Binding an Exposed Strand and Its Neighboring Helix in Dehydrogenase/Reductase SDR Family Member 11

An exposed β-strand lying beside a helix poses a mixed chemical problem. The strand offers backbone amides and carbonyls that need well-aligned hydrogen-bond partners, while the surrounding side chains range from hydrocarbon to positively charged. A binder has to displace water from this surface and compensate the polar groups it covers. The site considered here belongs to dehydrogenase/reductase SDR family member 11 from Schizophora, and the sequence used may represent a single domain of that protein.

Target sequence: MTSKYWYGKTAVVTGASSGIGASVALKLANAGITVIGLARRVELIEELNNQITGEGKIHAYCCDLSDESNILEAFRWIQEKFTTFQILICNAGMVKANFLSESPSADVKQLYDLNIFATTICLREGLRIMRSTPNLKYHIIIMNR

The starting design is an 88-residue minibinder whose first strand pairs with the target's strand.

Starting sequence: DDESVTVSMTVFFRSDGSYTIDMTLRLSDGDDEEEESKEVEASDDDDEDDDEDDPIMFVIEVDNYAAALVFNKRGELLDLSMVELDDQ

Folding the sequences together gives this model.
């Protein structure tokens, strides 16, 4: 069932090519939302359109979430193409963050840096775009399992 | 029977540069949900008493989990932390 409030909104979903990210992207599109999925495997994101049962659509943009310049390019493209968006879903494969309370080895620190890095940059850039279109309500969800 | 930690934010930016953030930290443990919410309003007013580096910290905690987001007064994100507080 589609809610009128969400109809016509634009959402950005990170890590949208598989797993929870793909599931969230599909649910949003089924609710009538225009979804922009960010991941390296854009063909997997575009294939989600074959499963949409609602009136939304999923656009894909190739983005290596471990690379800040890729994230910046993706959000610049989003702003140019869509002007703004109202929903940001950060799903970049977040590992439990109790690593912050420990002095982990280099390998553990690498996993933490990747997950926090992508989420932090995406949140920063998303808020920058949202702030440029004031007087609207914006929604951000950061998922960690 | 999922365990999940979610930070949800509703953000409203005004034309004068001020903003409101309503933040919710939710824990879901199959049978139980626990959540805590915090609302903060911030302005980019030039307060001469403010250091330009004075961050605004949103710390919210439920059960043994905490989330902290750090913003400058212009609404730019400076840091993000999500931690489990069980140090035993």
């Amino acid at each position: 069932m589609t809610s009128k409030y969400w109809y016509g909104k634009t959402a950005v979903v990170t890590g949208a090519s598989s797993g929870i990210g793909a599931s969230v992207a599909l649910k949003l599109a089924n609710a009538g939302i225009t979804v922009i999925g960010l991941a390296r495997r854009v063909e997997l994101i575009e294939e989600l359109n074959n499963q949409i049962t609602g009136e939304g659509k999923i656009h894909a943009y190739c983005c290596d979430l471990s690379d800040e310049s890729n994230i910046l390019e993706a959000f610049r493209w989003i702003q140019e193409k869509f002007t703004t968006f109202q929903i940001l879903i950060c799903n970049a494969g977040m590992v439990k963050a109790n690593f912050l309370s420990e002095s982990p080895s280099a390998d553990v620190k690498q996993l933490y840096d990747l997950n926090i890095f992508a989420t932090t940059i995406c949140l920063r850039e998303g808020l920058r775009i949202m702030r440029s279109t004031p007087n609207l309500k914006y929604h951000i969800i950061i998922m960690n399992r | 029977d999922d365990e999940s930690v979610t930070v949800s934010m509703t953000v409203f930016f005004r034309s004068d540069g001020s903003y409101t953030i309503d933040m919710t930290l939710r824990l879901s443990d199959g049978d139980d949900e626990e959540e805590e919410s915090k609302e903060v309003e911030a302005s980019d007013d030039d307060d001469e008493d403010d250091d330009e580096d004075d961050p605004i910290m949103f710390v919210i905690e439920v059960d043994n989990y905490a989330a902290a987001l750090v913003f400058n007064k212009r609404g730019e994100l400076l840091d993000l932390s999500m931690v489990e507080l069980d140090d035993q």

All structures and binding effects described here are model predictions, and experiments might show something different. Each mutant is made from the running best, initially the starting design, and compared with it. Mutated positions always belong to the binder, and target residues are identified as such.

1. Changing F to Y at position 12 and F to H at position 13 gives a mutant that scores far below the starting design. Both residues lie in the first strand, where F12 rests against target N135, L136 and K137, and F13 nestles among target L127, M130, R131, P134 and Y138. The mutant cannot be placed reliably on the target. A smaller, more polar ring plausibly suits the surroundings of F13 poorly, although the new hydroxyl at position 12 may also contribute.

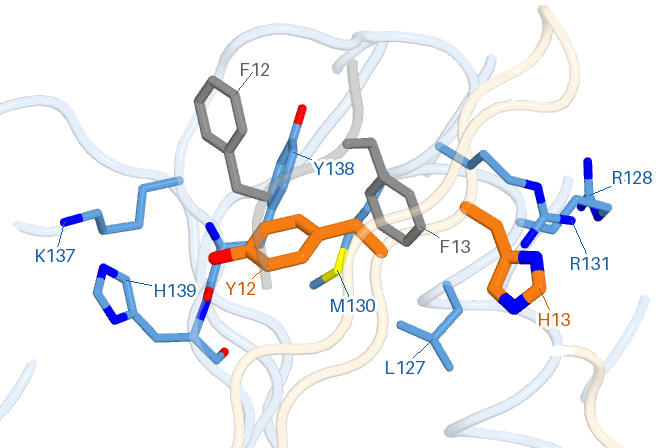
F to H at position 13 and F to Y at position 12, overlaid on the earlier pose near target L127, R131, K137 and Y138, with old side chains gray, new ones orange and target residues blue. These views use one predicted model apiece and draw its polar contacts as dashes; only those that persist from model to model count as bonds in the text.

2. With V to T at position 11 and E to I at position 84, predicted affinity falls steeply. V11 pairs through its backbone with target Y138, whereas E84, in the sixth strand, has no persistent contact. No dependable binding arrangement emerges for the mutant. Threonine resembles valine in shape but replaces a methyl with a hydroxyl, so polarity at the paired strand is a possible cause, though the mutations are not tested separately.

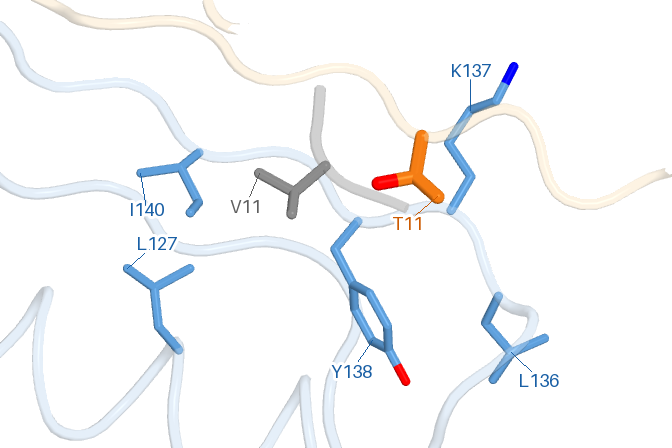
V to T at position 11, overlaid on the earlier pose beside target L127, Y138 and I140.

3. The mutation T to D at position 10 is predicted to improve binding, and this mutant becomes the running best. In the first strand, T10 leans against target K137, while D10 instead forms a hydrogen bond with target H139. The backbone of binder M9 also gains a hydrogen bond to that histidine, and binder F12 loses contact with target K137. The carboxylate, a good acceptor, seems to secure the strand more effectively than the contacts it displaces.

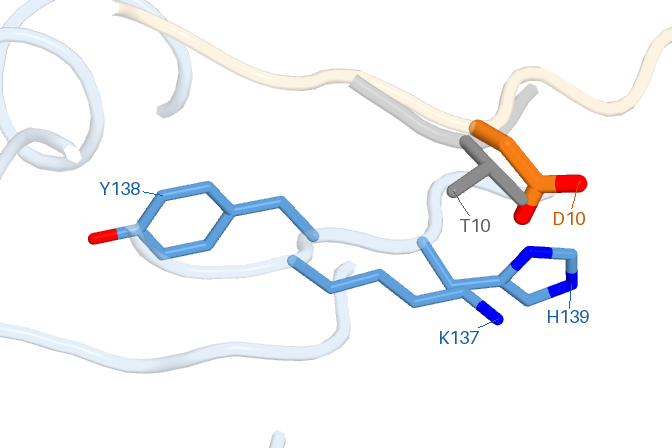
T to D at position 10, with target K137, Y138 and H139.

4. Combining L to Y at position 77 with L to F at position 80 leaves the score about level, and neither is kept. In the sixth strand, F80 reaches target L123 and I142, where leucine touched target T119. Loop residue 77, however, gives up its contacts with target L123 and R124. Elsewhere the binder gains contacts with target M94 and V95, while its M9 loses target L123. Gains and losses may cancel.

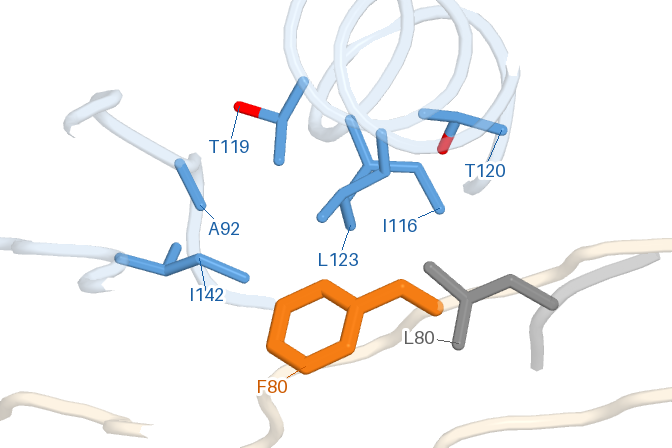
L to F at position 80, with target T119, T120, L123 and I142.

5. The mutant carrying V to I at position 7 and V to D at position 11 comes out far behind in the prediction. In the running best, the backbones of these valines pair with target I142 and Y138, respectively, and V11 also touches target L127. The mutant has no trustworthy bound structure. Placing a charge beside that leucine is probably costlier than enlarging residue 7, but this remains an inference.

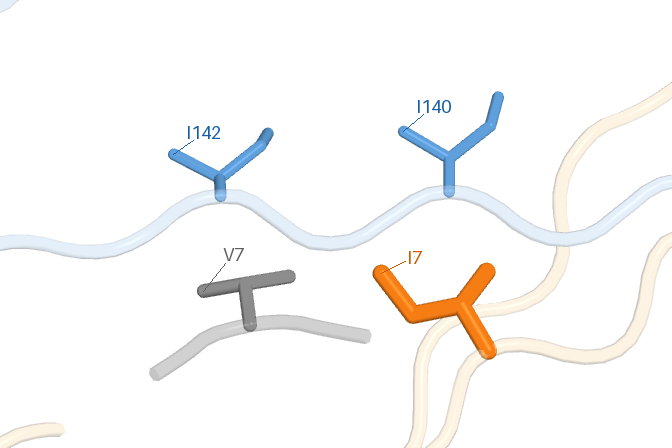
V to I at position 7, overlaid on the earlier pose beside target I140 and I142.

6. On its own, V to I at position 11 makes little difference to predicted affinity, so valine stays. Isoleucine preserves the backbone hydrogen bond with target Y138, and its side chain meets target I140 in place of L127. Both residues are nonpolar and β-branched, a shape that favors strands, and exchanging one hydrophobic neighbor for another appears to be an even trade.

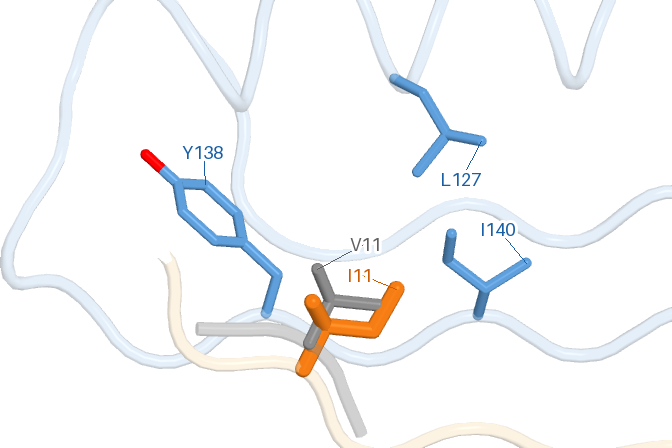
V to I at position 11, with target L127, Y138 and I140.

7. With D to S at position 1 and L to F at position 80, the mutant scores above the running best and replaces it. Residue 1 makes no lasting contact in either form. F80 retains leucine's contact with target T119 and adds target T120, L123 and I142, spanning helix and strand. The broader nonpolar coverage, this time with binder L77 intact, is the likelier explanation, although an effect of the terminal serine cannot be excluded.

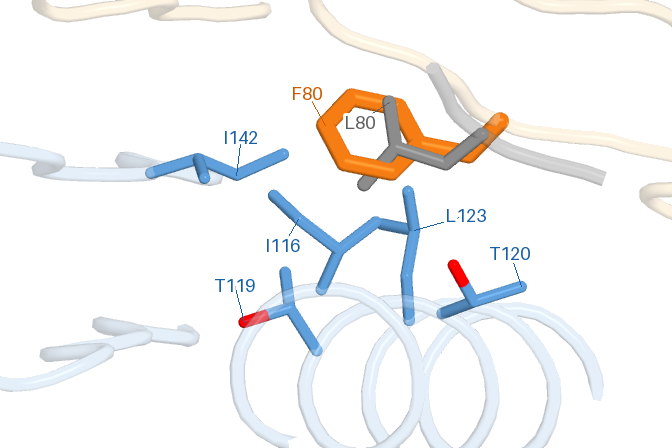
L to F at position 80, among target I116, T119, T120, L123 and I142.

8. Mutating M to Q at position 9 and F to V at position 13 is predicted to impair binding severely. M9 lies against target I140 and makes backbone hydrogen bonds to target H139 and I140, while F13 occupies the patch around target L127 and Y138. The mutant's position on the target is uncertain. Glutamine brings an amide to a nonpolar contact and valine covers less than a phenyl ring, so either could be responsible.

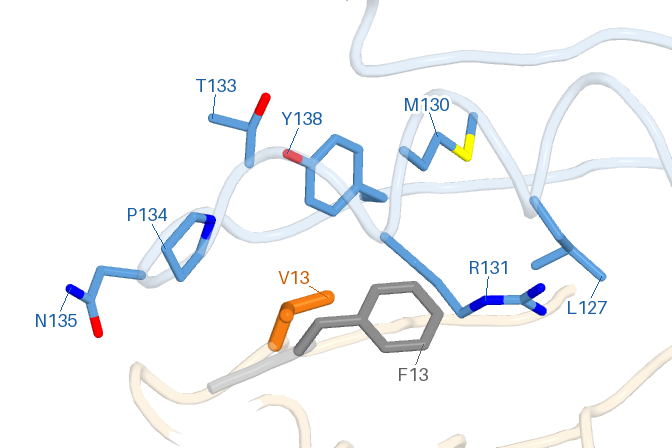
F to V at position 13, with target L127, M130, R131, P134 and Y138.

9. The single mutation M to L at position 9 scores on a par with the running best and is not adopted. Leucine reproduces the backbone hydrogen bonds to target H139 and I140, along with the side-chain contact to the latter. This position apparently has no particular need for methionine's sulfur or flexibility when a similarly sized hydrocarbon takes its place.

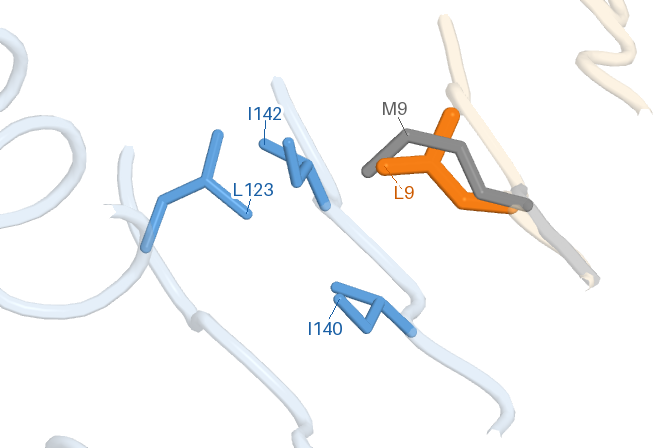
M to L at position 9, with target L123, I140 and I142.

10. After S to K at position 15, predicted affinity is essentially unchanged, and serine is retained. In the loop following the first strand, S15 forms a hydrogen bond with target N135. Lysine loses that bond and lies against target P134 instead. Contact between its methylene chain and the proline ring may make up for the missing polar interaction.

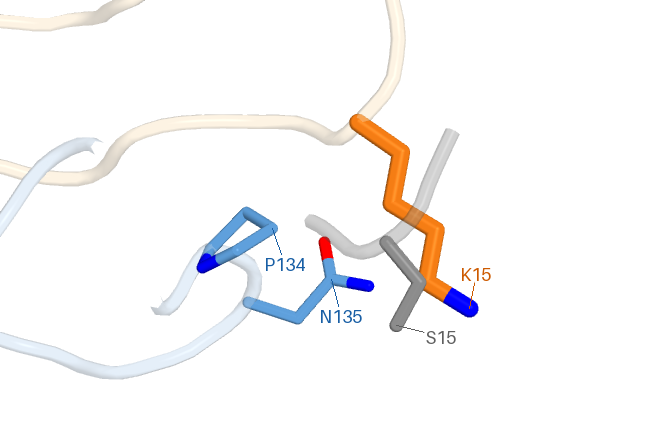
S to K at position 15, with target P134 and N135.

11. The pair D to Q at position 2 and M to H at position 9 is greatly inferior by the score. D2, in the amino-terminal loop, has no regular partner, whereas M9 sits against target I140 within the paired strand. The prediction does not settle on a reliable complex. Suspicion falls mainly on histidine, whose rigid, polar ring is a poor substitute for methionine or leucine, though its effect is not isolated.

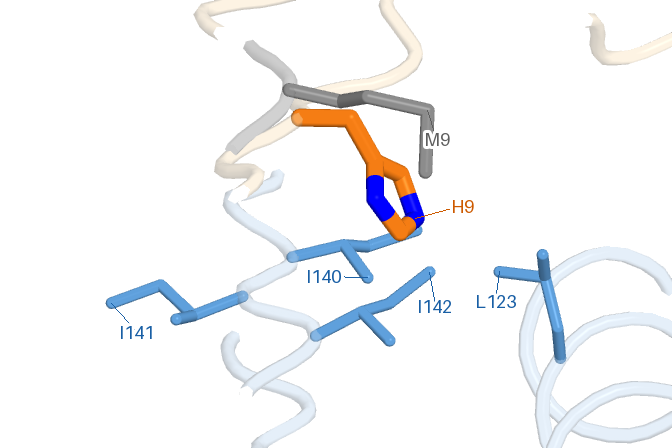
M to H at position 9, overlaid on the earlier pose near target L123, I140 and I142.

12. Introducing E to F at position 3 and V to Q at position 11 makes predicted affinity fall sharply. Loop residue E3 only grazes target R145, and V11 pairs with the backbone of target Y138. The new contacts cannot be assigned with confidence. Threonine, aspartate and glutamine at position 11 have each accompanied a large loss, while isoleucine is tolerated. This suggests a need for a nonpolar side chain, although each polar substitution came with another mutation.

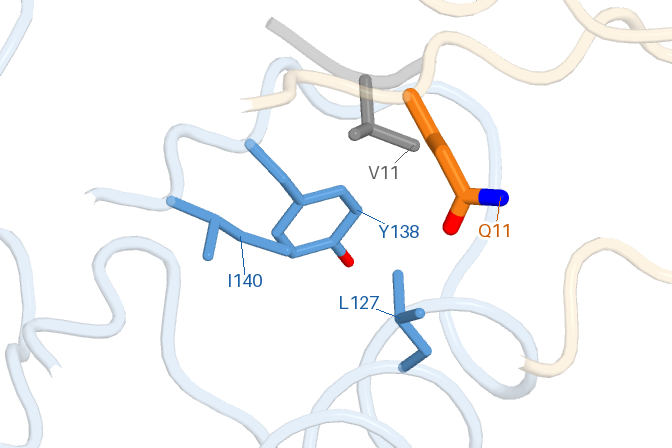
V to Q at position 11, overlaid on the earlier pose near target L127, Y138 and I140.

13. A mutant with F to W at position 13 and F to K at position 80 scores far below the running best. The original rings cover separate patches, F13 around target L127 and Y138, and F80 across target T119, T120, L123 and I142. No convincing placement is found once they are replaced. Tryptophan may be too bulky for its patch, and lysine would bring a charge among largely nonpolar groups, but their shares of the loss are unknown.

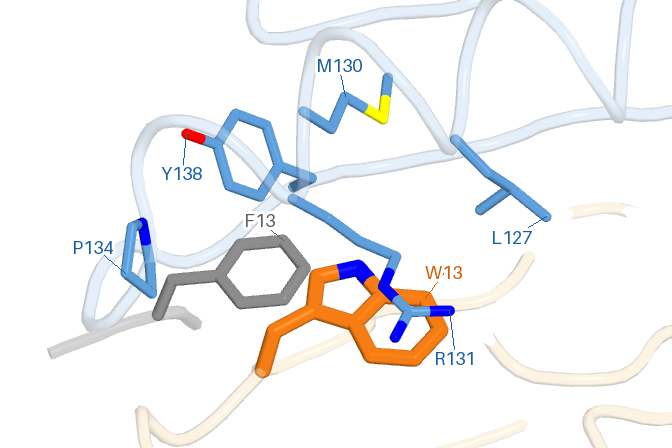
F to W at position 13, with target L127, M130, R131, P134 and Y138.

14. Changing D to M at position 2 has no appreciable effect on the score, so the running best stands. Neither side chain engages the target consistently, although binder E84 picks up a contact with target M94. Extra hydrophobic surface presumably offers little on a terminal loop where it has nothing to cover.

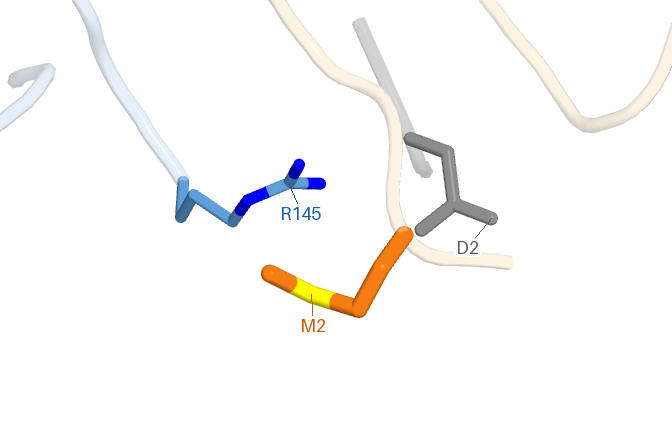
D to M at position 2, with target R145.

15. The mutation F to Y at position 80 comes out roughly even in the prediction, and phenylalanine remains. Tyrosine keeps the contacts with target T119, L123 and I142 but loses target T120, while the backbone of binder V5 gains a hydrogen bond to target N144. The shared aromatic ring seems to be the useful feature, with the hydroxyl accommodated at no net benefit.

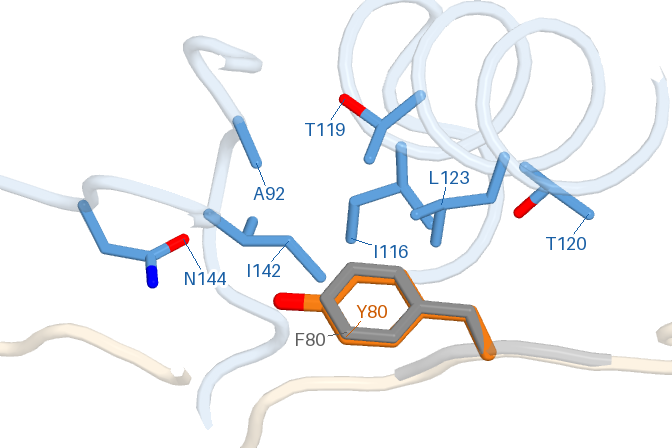
F to Y at position 80, with the earlier binder overlaid on the new pose near target T119, T120, L123 and I142.

16. With E to D at position 76, predicted binding holds steady, and the mutation is set aside. Glutamate in this loop rests against target R131, whereas the shorter aspartate forms a salt bridge with it. Ion pairs at a protein surface compete with hydration, which may explain why an attractive-looking interaction brings no clear advantage.

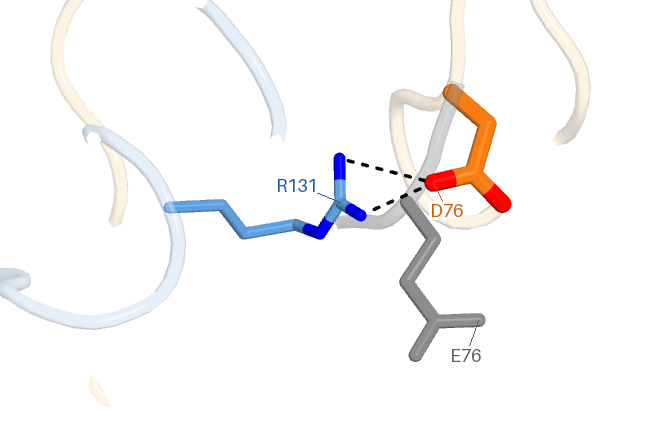
E to D at position 76, with target R131.

17. Together, F to H at position 12 and L to G at position 77 are predicted to impair binding greatly. H12 still touches target N135 but loses target L136. G77 merely brushes target R124, where leucine covered both it and target L123. The backbone of binder G75 also loses its hydrogen bond to target R131, while that of binder L78 gains one to target R124. Reduced nonpolar contact at both positions, perhaps with a more flexible loop, could account for the decline.

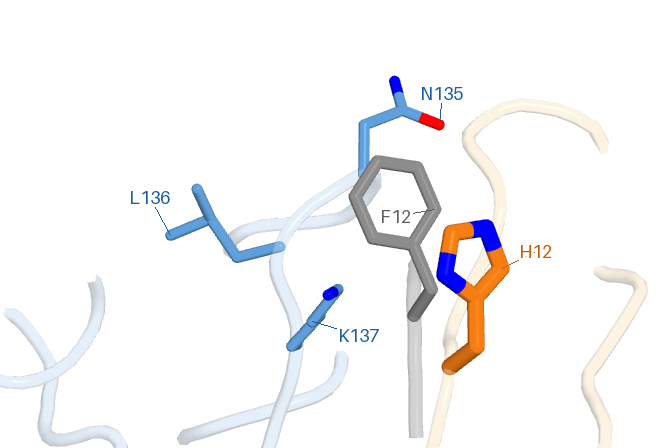
F to H at position 12, with target N135, L136 and K137.

18. The combination of S to G at position 4 and L to F at position 69 scores about the same as the running best and is not carried forward. Residue 4 skims target N144 in either form. In the fifth strand, F69 reaches target I142 where leucine had no stable contact, and binder D79 and the F80 backbone gain hydrogen bonds to target Y112. These additions do not explain the level result, though glycine's low strand propensity might offset them.

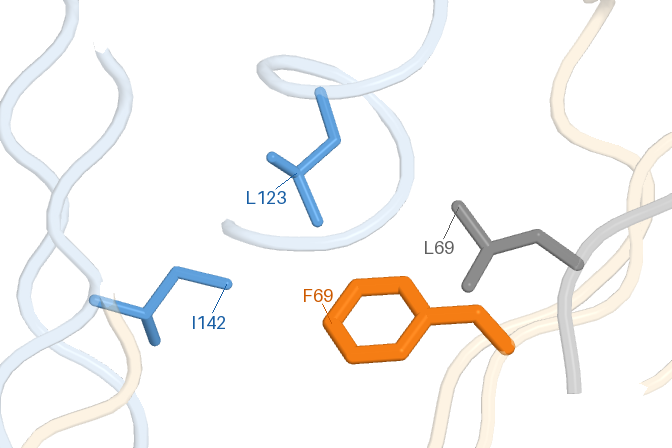
L to F at position 69, with target L123 and I142.

19. With M to L at position 9 and F to I at position 58, predicted affinity rises, and both mutations enter the running best. L9 keeps methionine's backbone hydrogen bonds to target H139 and I140 and its nonpolar contact with the latter. Residue 58, in the fourth strand, has no sustained target contact before or after, so the contacts do not explain the gain. Because L9 alone was neutral, I58 may act through the binder's own fold, possibly in concert with the leucine.

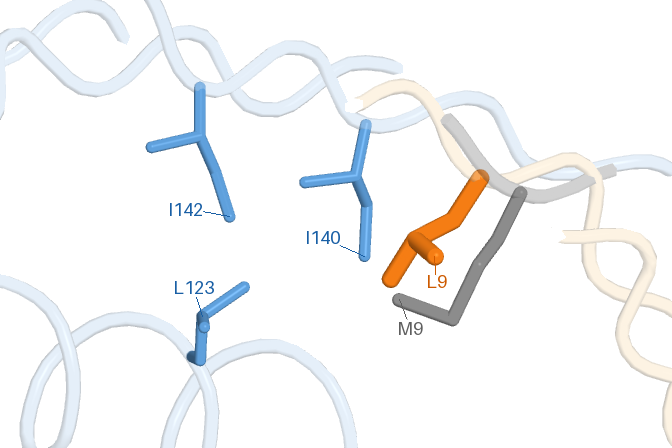
M to L at position 9, beside target L123, I140 and I142.

The best design overall is mutant 19, which scores far above the starting design and has a confidently predicted interface. It carries D to S at position 1, M to L at position 9, T to D at position 10, F to I at position 58 and L to F at position 80.

Final sequence: SDESVTVSLDVFFRSDGSYTIDMTLRLSDGDDEEEESKEVEASDDDDEDDDEDDPIMIVIEVDNYAAALVFNKRGELLDFSMVELDDQ

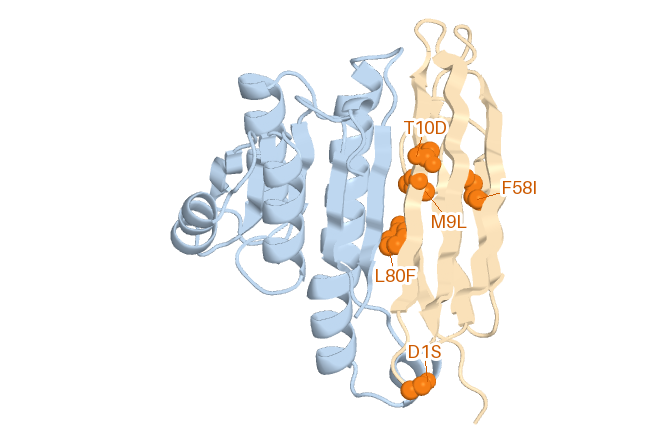
The whole final complex, with the target pale blue, the binder pale orange and side chains that differ from the start shown as orange spheres.

For this target, the predictions favor a binder strand whose positions 5, 7, 9, 11 and 13 pair with the backbone of target N144, I142, I140, Y138 and N135. Along it, the preferred side chains are methionine or leucine at position 9, valine or isoleucine at 11, and phenylalanine at 12 and 13. Aspartate at position 10, hydrogen-bonded to target H139, is the one improvement shown by a single mutation. Against the helix, the predictions favor leucine at position 77 and an aromatic ring, phenylalanine or tyrosine, at 80, bridging target L123 and I142.

The changes to avoid, inferred from paired mutations, are polar residues at positions 9 and 11, departures from phenylalanine at 13, lysine at 80, and loss of nonpolar bulk at 12 and 77. The individual changes at loop positions 2, 15 and 76 offer little. Predicted binding is best served by continuous backbone pairing, with well-fitted nonpolar side chains covering the surface between the target's strand and helix.